# A nanobody against a Bacillus DUF1433 protein

The surface we are looking at is a stretch of beta strands with a loop at one side, offering hydrophobic side chains next to acidic ones. It belongs to a DUF1433 domain-containing protein from Bacillus, and the binder that covers it is a nanobody of 114 residues. Every structure and outcome here comes from computation, with nothing measured at the bench.

Here is the target: MKLESDKKERVKDKEQFLVIEAREHMEQYIKEGYKSIEQIDFSSEYDIDPTGGVEVRGYLNNDRDKKFSGIYDPTNKKIGVALVDAKEK

And here is the starting nanobody: QVQLVESGGGLVQVGGSLRLSCVVSGSTFSDSVVGWYRQAPGKRREMVADINYNGRAYYAGSVKGRFTISRDNAKKTSYLQMNNVKPEDTGVYYCRLFTTGSYWGQGTQVTVSS

Computed backbone of the complex, before any changes:
């Protein structure tokens, strides 16, 4: 059994690619739209909802009280809904 | 435990009007995005409208100009006013509360008859 090949197949899991894509778009969305963003940390938790959207969550600036969440629309490749505990630009 | 209860569904004639309500309990409401979604038989659940904490609303193209979403933070309630309804508006309408997580209601059936 090729252990390296099996790991490659797990990394290429369709859902994991979708979650990675969602997190990348969410990071860009937060950095482009909000002031004083120094750090973005994603929670390992995520959800795929009945519309196919990917809900991602996390914290800002090493502050567990400064939370964010958003829903990535993979069809249109954009964040459709977001809540970010930071000041808008 | 967060609960969302939709009401106001039923039969409505083409061209008619119907108002849906979604009452939220067990969560903060004023910092949320509330959305209405629908699912017709054999189709995926789709966004109809949502309204963010500051009252700004967004609509699917198929309902823009006919439907109006609103919220009453004091009552923890969102409304969907459906005007000039069409046969393609038939489906189960779901309320969604988006906070630090996502919660769904049980749905209310809307049937548009000619």
């Amino acid at each position: 059994m090729k252990l390296e090949s099996d790991k490659k197949e797990r990394v290429k899991d369709k859902e994991q690619f979708l979650v990675i894509e969602a997190r990348e778009h969410m990071e860009q969305y937060i950095k482009e739209g909000y002031k004083s963003i120094e750090q973005i940390d994603f929670s390992s938790e995520y959800d795929i909802d009945p519309t196919g959207g990917v809900e991602v969550r996390g914290y800002l600036n090493n502050d567990r009280d400064k939370k964010f969440s958003g829903i990535y629309d993979p069809t249109n490749k954009k964040i459709g809904v977001a809540l970010v505990d930071a000041k808008e630009k | 435990q967060v609960q969302l209860v939709e009401s106001g569904g039923g039969l409505v004639q083409v061209g008619g009007s119907l108002r849906l309500s979604c009452v939220v309990s067990g969560s903060t409401f004023s910092d949320s995005v509330v959305g209405w979604y629908r699912q017709a038989p054999g189709k995926r659940r789709e966004m109809v409208a949502d309204i963010n904490y500051n009252g700004r609303a967004y609509y699917a193209g198929s309902v823009k100009g006919r439907f109006t979403i609103s919220r009453d933070n004091a009552k923890k309630t969102s409304y969907l006013q459906m005007n000039n309804v069409k046969p393609e508006d038939t489906g189960v309408y779901y309320c969604r509360l988006f906070t630090t997580g996502s919660y769904w209601g049980q749905g209310t059936q809307v049937t548009v008859s000619s």

Numbering runs sequentially along each chain, without an antibody scheme. The binder's Val33 in CDR1, Tyr53 in CDR2 and Phe98 in CDR3 rest on the target's strands, while its Arg96 pairs with the target's Asp49 and Glu55. Framework residues Tyr37, Arg45 and Trp104 cover the target's loop at Pro50 and Thr51.

Each trial makes one or more replacements in the current lead, our best design so far, and is compared with it. We begin with the starting nanobody as the lead.

## The hydrophobic patch and the acidic pair

Trial 1 is V33F. The binder's Val33 sits against the target's Val81 and Leu83. Versus the current lead, V33F is predicted to bind far worse. No reliable pose emerges, so we have no new contacts to read. Phenylalanine keeps the hydrophobic character, but its ring is probably too bulky for this space.

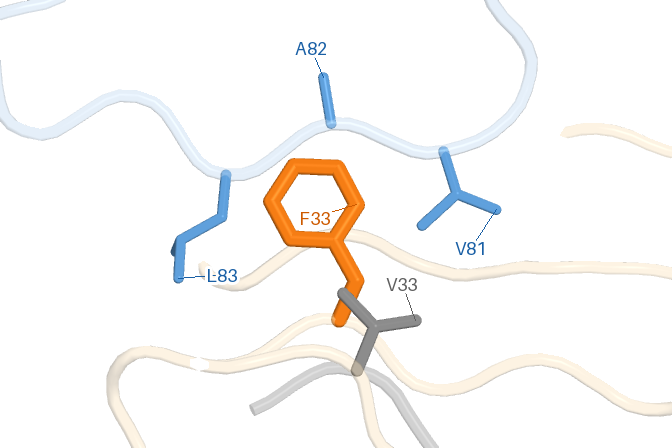
V33F beside the target's Val81, Ala82 and Leu83, with the old side chain in gray, the new one in orange and target residues in blue. In every panel, a dashed line is a polar contact in that particular model; the description keeps to bonds found in a majority of the models.

Trial 2, S102H, changes a CDR3 serine that only grazes the target's Glu55. The variant is predicted to engage the target far less strongly than the current lead does, and its placement becomes uncertain. Such a faint contact hardly explains the loss, though a histidine ring may crowd the loop.

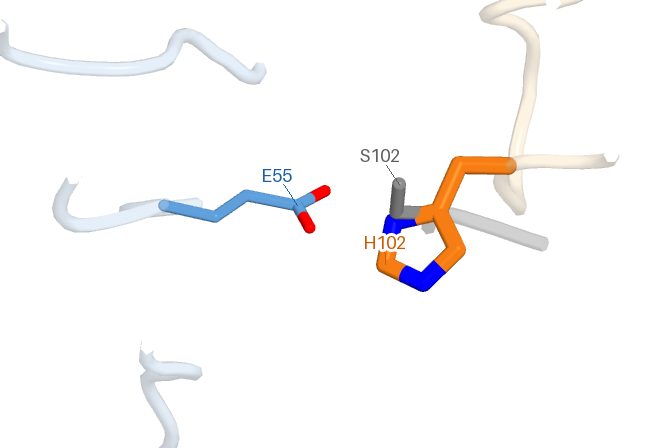
S102H near the target's Glu55.

In trial 3 we have R96Y. Arg96, at the base of CDR3, forms salt bridges with the target's Asp49 and Glu55. For this variant, we'd expect binding to be far weaker than the current lead's. The complex has no dependable model. Tyrosine is uncharged, so it presumably leaves those carboxylates without their positive partner.

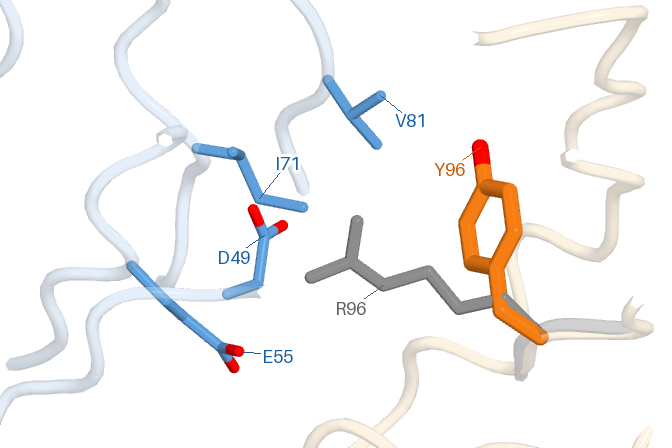
R96Y laid onto the earlier design's pose, with the target's Asp49, Glu55, Ile71 and Val81.

Trial 4 brings F98K. The binder's Phe98 lies across the strands, touching the target's Glu55, Ser69, Gly70, Ile71, Val81, Ala82 and Leu83. The predicted effect is a much looser hold, with no settled binding position. Gly70 and Ala82 should leave room for a flat ring to lie close. Lysine probably fills that space poorly and brings a charge into mostly nonpolar surroundings.

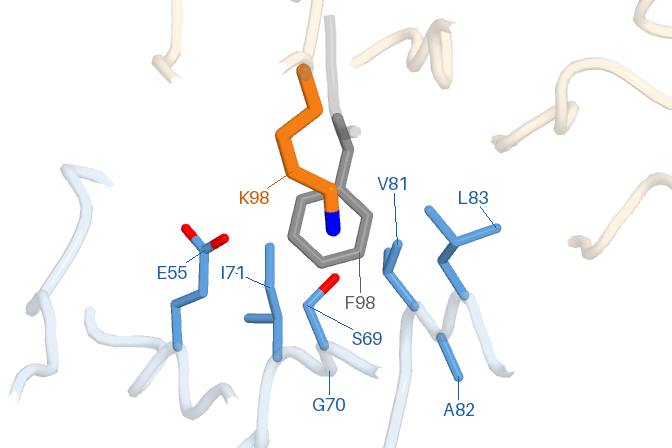
F98K among the target's Glu55, Ser69, Gly70, Ile71, Val81, Ala82 and Leu83.

Trial 5 combines V33E and S102A, changing the binder's valine on Val81 and Leu83 and its serine near Glu55. The modelled grip loosens sharply, and the variant cannot be placed with confidence. A carboxylate against hydrophobic side chains is a plausible cause, but the serine's hydroxyl is gone too, and we cannot separate the two.

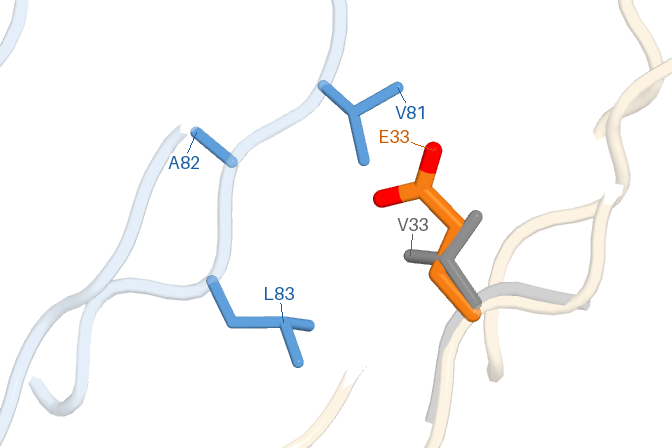
V33E laid onto the earlier design's pose, beside the target's Val81, Ala82 and Leu83.

## The CDR3 rim and the contacts around Leu83

Trial 6 is T100K. The binder's Thr100 brushes the target's Glu55, Arg57, Lys67 and Ser69. The prediction flags this replacement as a loss of affinity, though a smaller one than those so far. The pose is again unreliable. Lysine could in principle pair with Glu55, but repulsion from Arg57 and Lys67 may matter more.

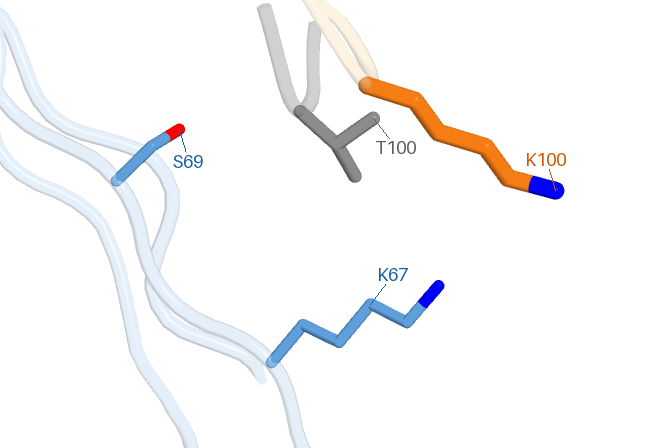
T100K near the target's Lys67 and Ser69.

Trial 7, V33T, returns to the binder's contact with Val81 and Leu83. Against the current lead, it is predicted to bind far worse, and no convincing complex forms. Threonine has nearly the shape of valine, with a hydroxyl in place of a methyl. That suggests this spot needs nonpolar character as well as a suitable size.

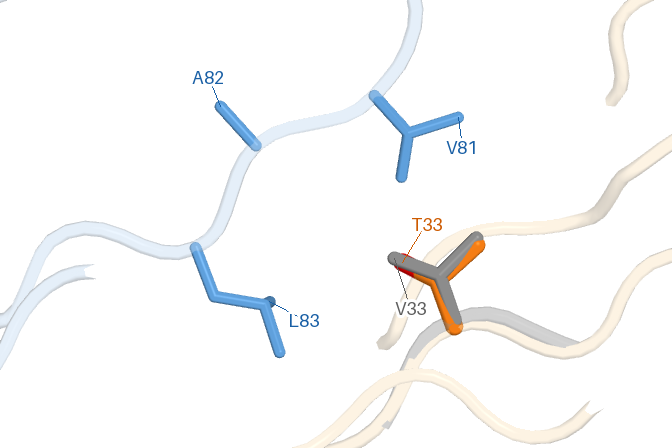
V33T laid onto the earlier design's pose, beside the target's Val81, Ala82 and Leu83.

Trial 8 pairs Y53F with S102L. The binder's Tyr53 leans on the target's Leu83, and Ser102 lies at the edge of Glu55. In the computation, the variant engages the target far less strongly than the current lead does. Its orientation is unresolved. Both replacements remove a hydroxyl, and leucine adds nonpolar bulk near an acid, so either could be responsible.

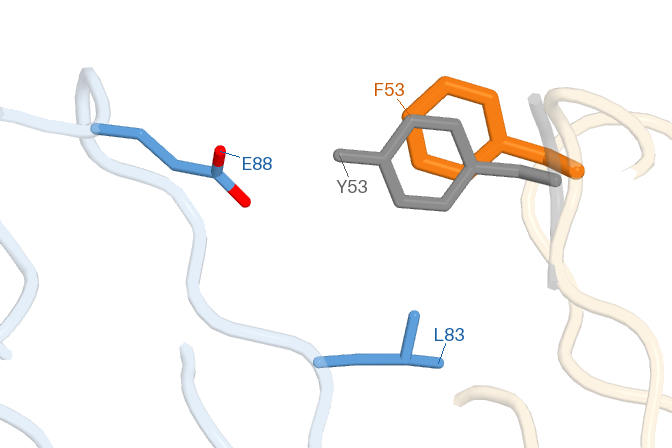
Y53F laid onto the earlier design's pose, with the target's Leu83 and Glu88.

## Beside Asp49 and Glu55

Trial 9 makes R96E and G101S. Arg96 bridges to the target's Asp49 and Glu55, while the binder's Gly101 just reaches Glu55 and Arg57. We'd expect much weaker binding than the current lead's. There is no trustworthy pose to inspect. Glutamate would face two like charges, which seems the likeliest problem, although giving the glycine a side chain may also strain CDR3.

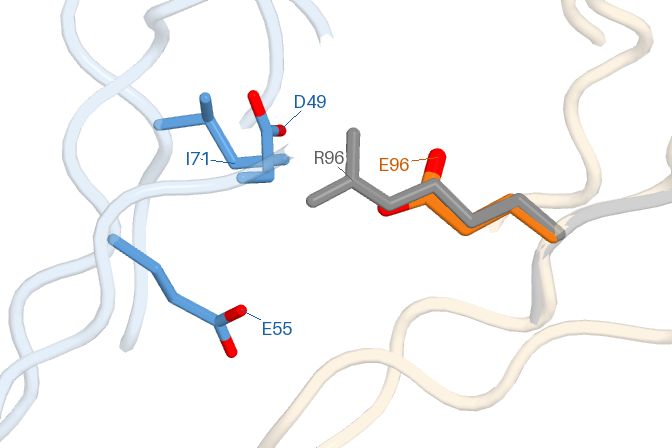
R96E laid onto the earlier design's pose, with the target's Asp49, Glu55 and Ile71.

Trial 10 changes the same salt-bridging arginine and neighbouring loop glycine, this time with R96Y and G101D. The computed hold is far looser, and the placement doubtful. R96Y already fares badly alone, so we learn little about the aspartate, except that it offers no rescue.

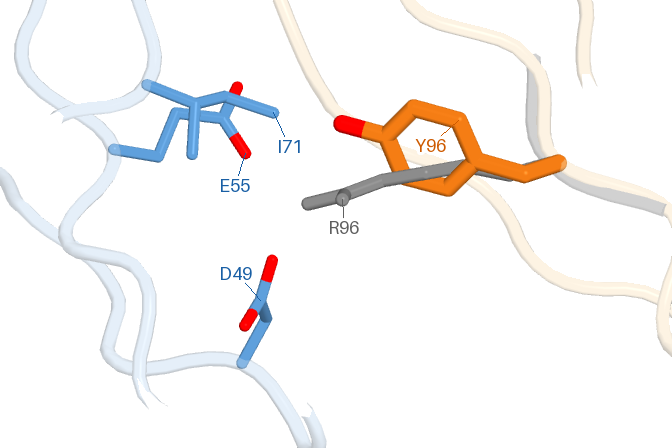
R96Y laid onto the earlier design's pose, with the target's Asp49, Glu55 and Ile71.

Trial 11 is R96H, another replacement for the partner of Asp49 and Glu55. The predicted grip slackens greatly, without a well-defined complex. Histidine is shorter than arginine and mostly neutral at physiological pH, so it probably supplies neither the reach nor the charge.

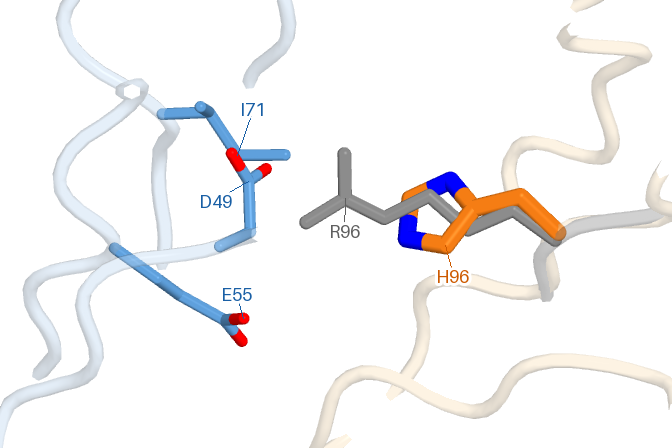
R96H laid onto the earlier design's pose, with the target's Asp49, Glu55 and Ile71.

## CDR3 and its neighbours across the strands

Trial 12 joins V33I with T100Y. Val33 rests on the target's Val81 and Leu83, and Thr100 has only glancing contact with Glu55, Arg57, Lys67 and Ser69. The prediction flags a large gain in affinity. This variant becomes the current lead, and both replacements are carried forward.

Ile33 keeps the same partners, while Tyr100 now lies against the target's Lys67, Phe68, Ser69 and Leu83. The gain comes despite the loss of a backbone hydrogen bond between the binder's Thr99 and the target's Ser69. The tyrosine ring plausibly covers surface that threonine leaves open, and isoleucine may fit more snugly while staying aliphatic. Neither is tested alone, so the credit belongs to the pair.

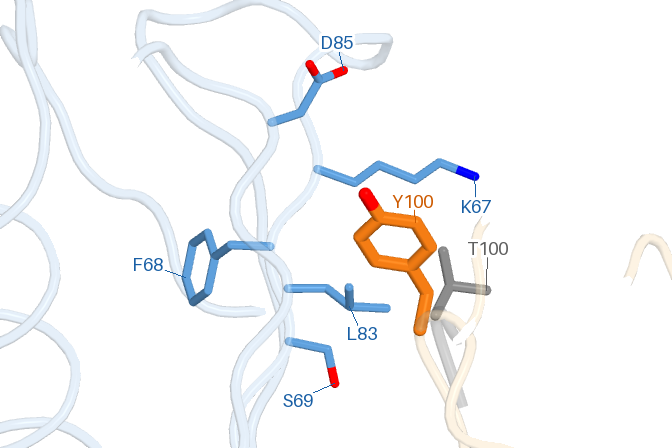
T100Y with the target's Lys67, Phe68, Ser69, Leu83 and Asp85.

Trial 13 is R96G. In the new lead, Arg96 makes its salt bridge with the target's Asp49 alone. Compared with that lead, R96G is predicted to bind far worse, and we lose any clear pose. Glycine removes the charge and may leave a gap. The added contacts at position 100 apparently cannot make up for the arginine.

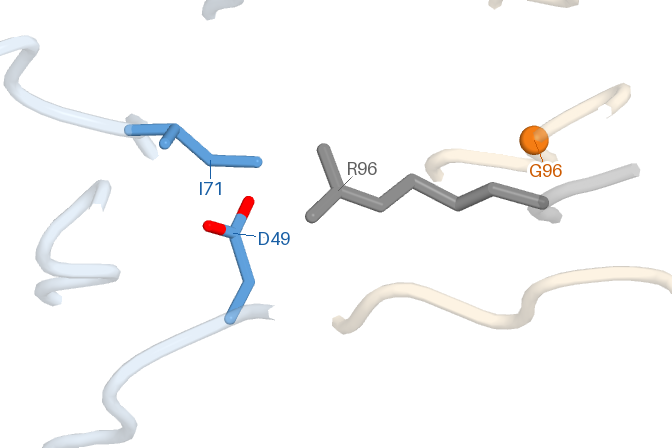
R96G near the target's Asp49 and Ile71.

Trial 14 combines Y53F and Y100I. The binder's Tyr53 touches Leu83, and its Tyr100 spans Lys67, Phe68, Ser69 and Leu83. The variant is modelled as engaging the target far less strongly than the current lead does.

Here we can see what changes. Phe53 makes no consistent contact with the target, and Ile100 keeps Lys67 and Phe68 but loses Ser69 and Leu83. Both positions therefore let go of Leu83, which may account for the loss, though we cannot say how much each contributes.

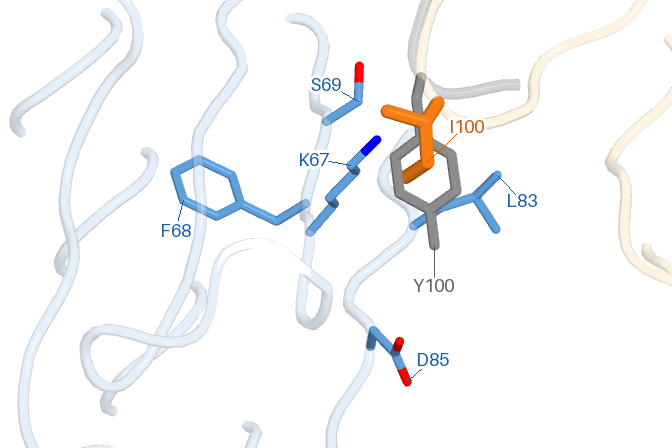
Y100I with the target's Lys67, Phe68, Ser69, Leu83 and Asp85.

Trial 15 makes Y100A and G101A. Tyr100 covers the strand from Lys67 to Ser69 along with Leu83, and Gly101 in this lead forms a backbone hydrogen bond to the target's Glu55. We'd expect binding far weaker than the current lead's. The model finds no firm arrangement. Alanine cannot cover what the ring covers, and a methyl at position 101 may disturb the backbone that faces Glu55.

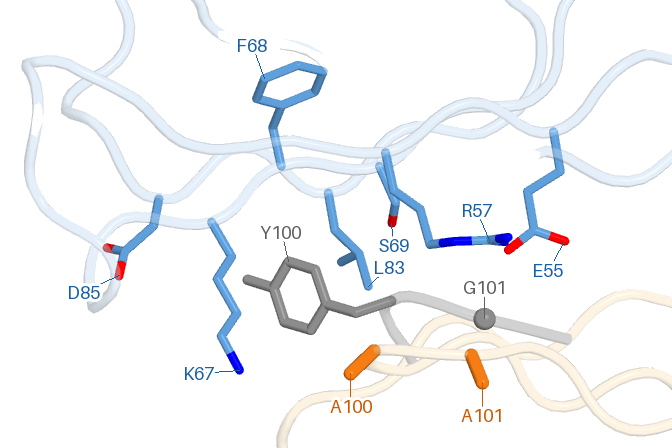
Y100A and G101A with the target's Glu55, Arg57, Lys67, Phe68, Ser69, Leu83 and Asp85.

Trial 16 is T99I, at a binder residue that only skims the target's Leu83. The predicted effect is a tighter hold, so this variant becomes the current lead. Ile99 still makes little contact with Leu83, but elsewhere the framework's Arg44 now rests on the target's Gly52. The local contacts don't explain the gain. Isoleucine may steady CDR3 or subtly shift how the nanobody sits.

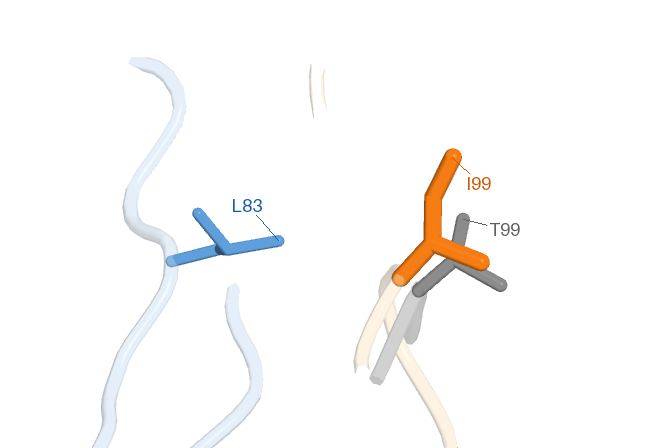
T99I near the target's Leu83.

Trial 17 pairs F98M with Y100V. Phe98 covers Glu55, Ser69 to Ile71 and Val81 to Leu83 on the target, with Tyr100 alongside on Lys67 to Ser69 and Leu83. The computed grip loosens severely, and no credible pose remains. Both new side chains are hydrophobic, which suggests that ring shape and area matter for at least one of these positions.

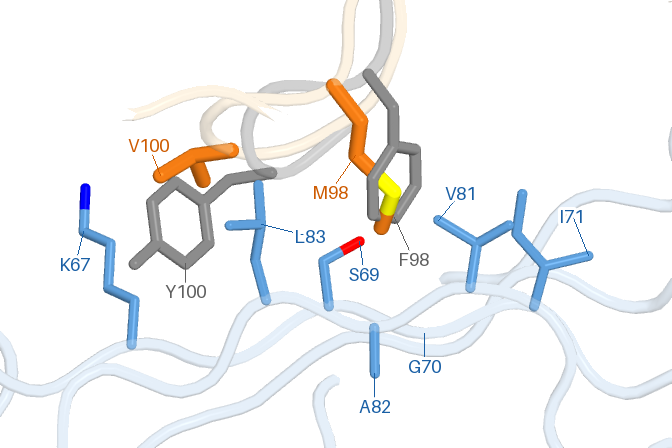
F98M and Y100V with the target's Lys67, Ser69, Gly70, Ile71, Val81, Ala82 and Leu83.

## What this target wants

The best design overall comes from trial 16 and carries V33I, T99I and T100Y. It has a confidently modelled interface and is predicted to bind far better than the starting nanobody.

Its sequence is: QVQLVESGGGLVQVGGSLRLSCVVSGSTFSDSIVGWYRQAPGKRREMVADINYNGRAYYAGSVKGRFTISRDNAKKTSYLQMNNVKPEDTGVYYCRLFIYGSYWGQGTQVTVSS

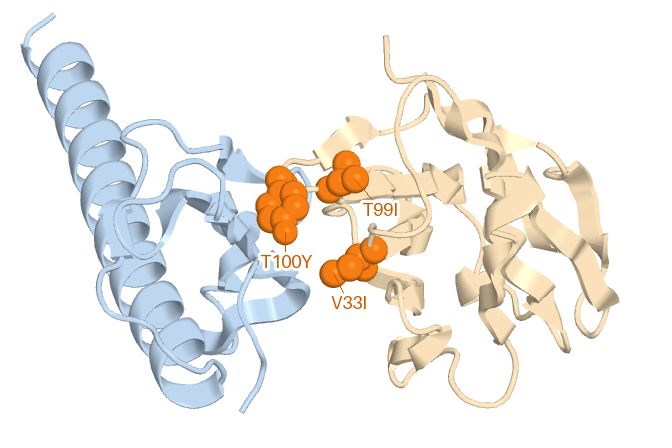
The whole final complex, with the target in pale blue, the binder in pale orange and the side chains that differ from the start as orange spheres.

The predictions favor broad coverage of the target's strands, with Phe98 over Gly70, Ile71 and Val81 to Leu83, and Tyr100 beside it on Lys67 to Ser69 and Leu83. They favor a medium-sized aliphatic residue at binder position 33 and isoleucine at 99. Tyr53 is worth keeping on Leu83, although it is never replaced alone.

On the acidic side, they favor arginine at 96. Every variant without it fares far worse, even though its salt bridges are not among the final model's contacts. Small residues seem to suit 101 and 102, where the glycine backbone and the serine end up hydrogen bonded to the target's Glu55. The framework's Tyr37, Arg44, Arg45 and Trp104 cover Pro50 to Gly52, but go untested.

What the predictions argue against is a bulky ring or polar group at 33, lysine at 98 or 100, a large side chain at 102, and trading the CDR3 rings at 98 and 100 for smaller side chains.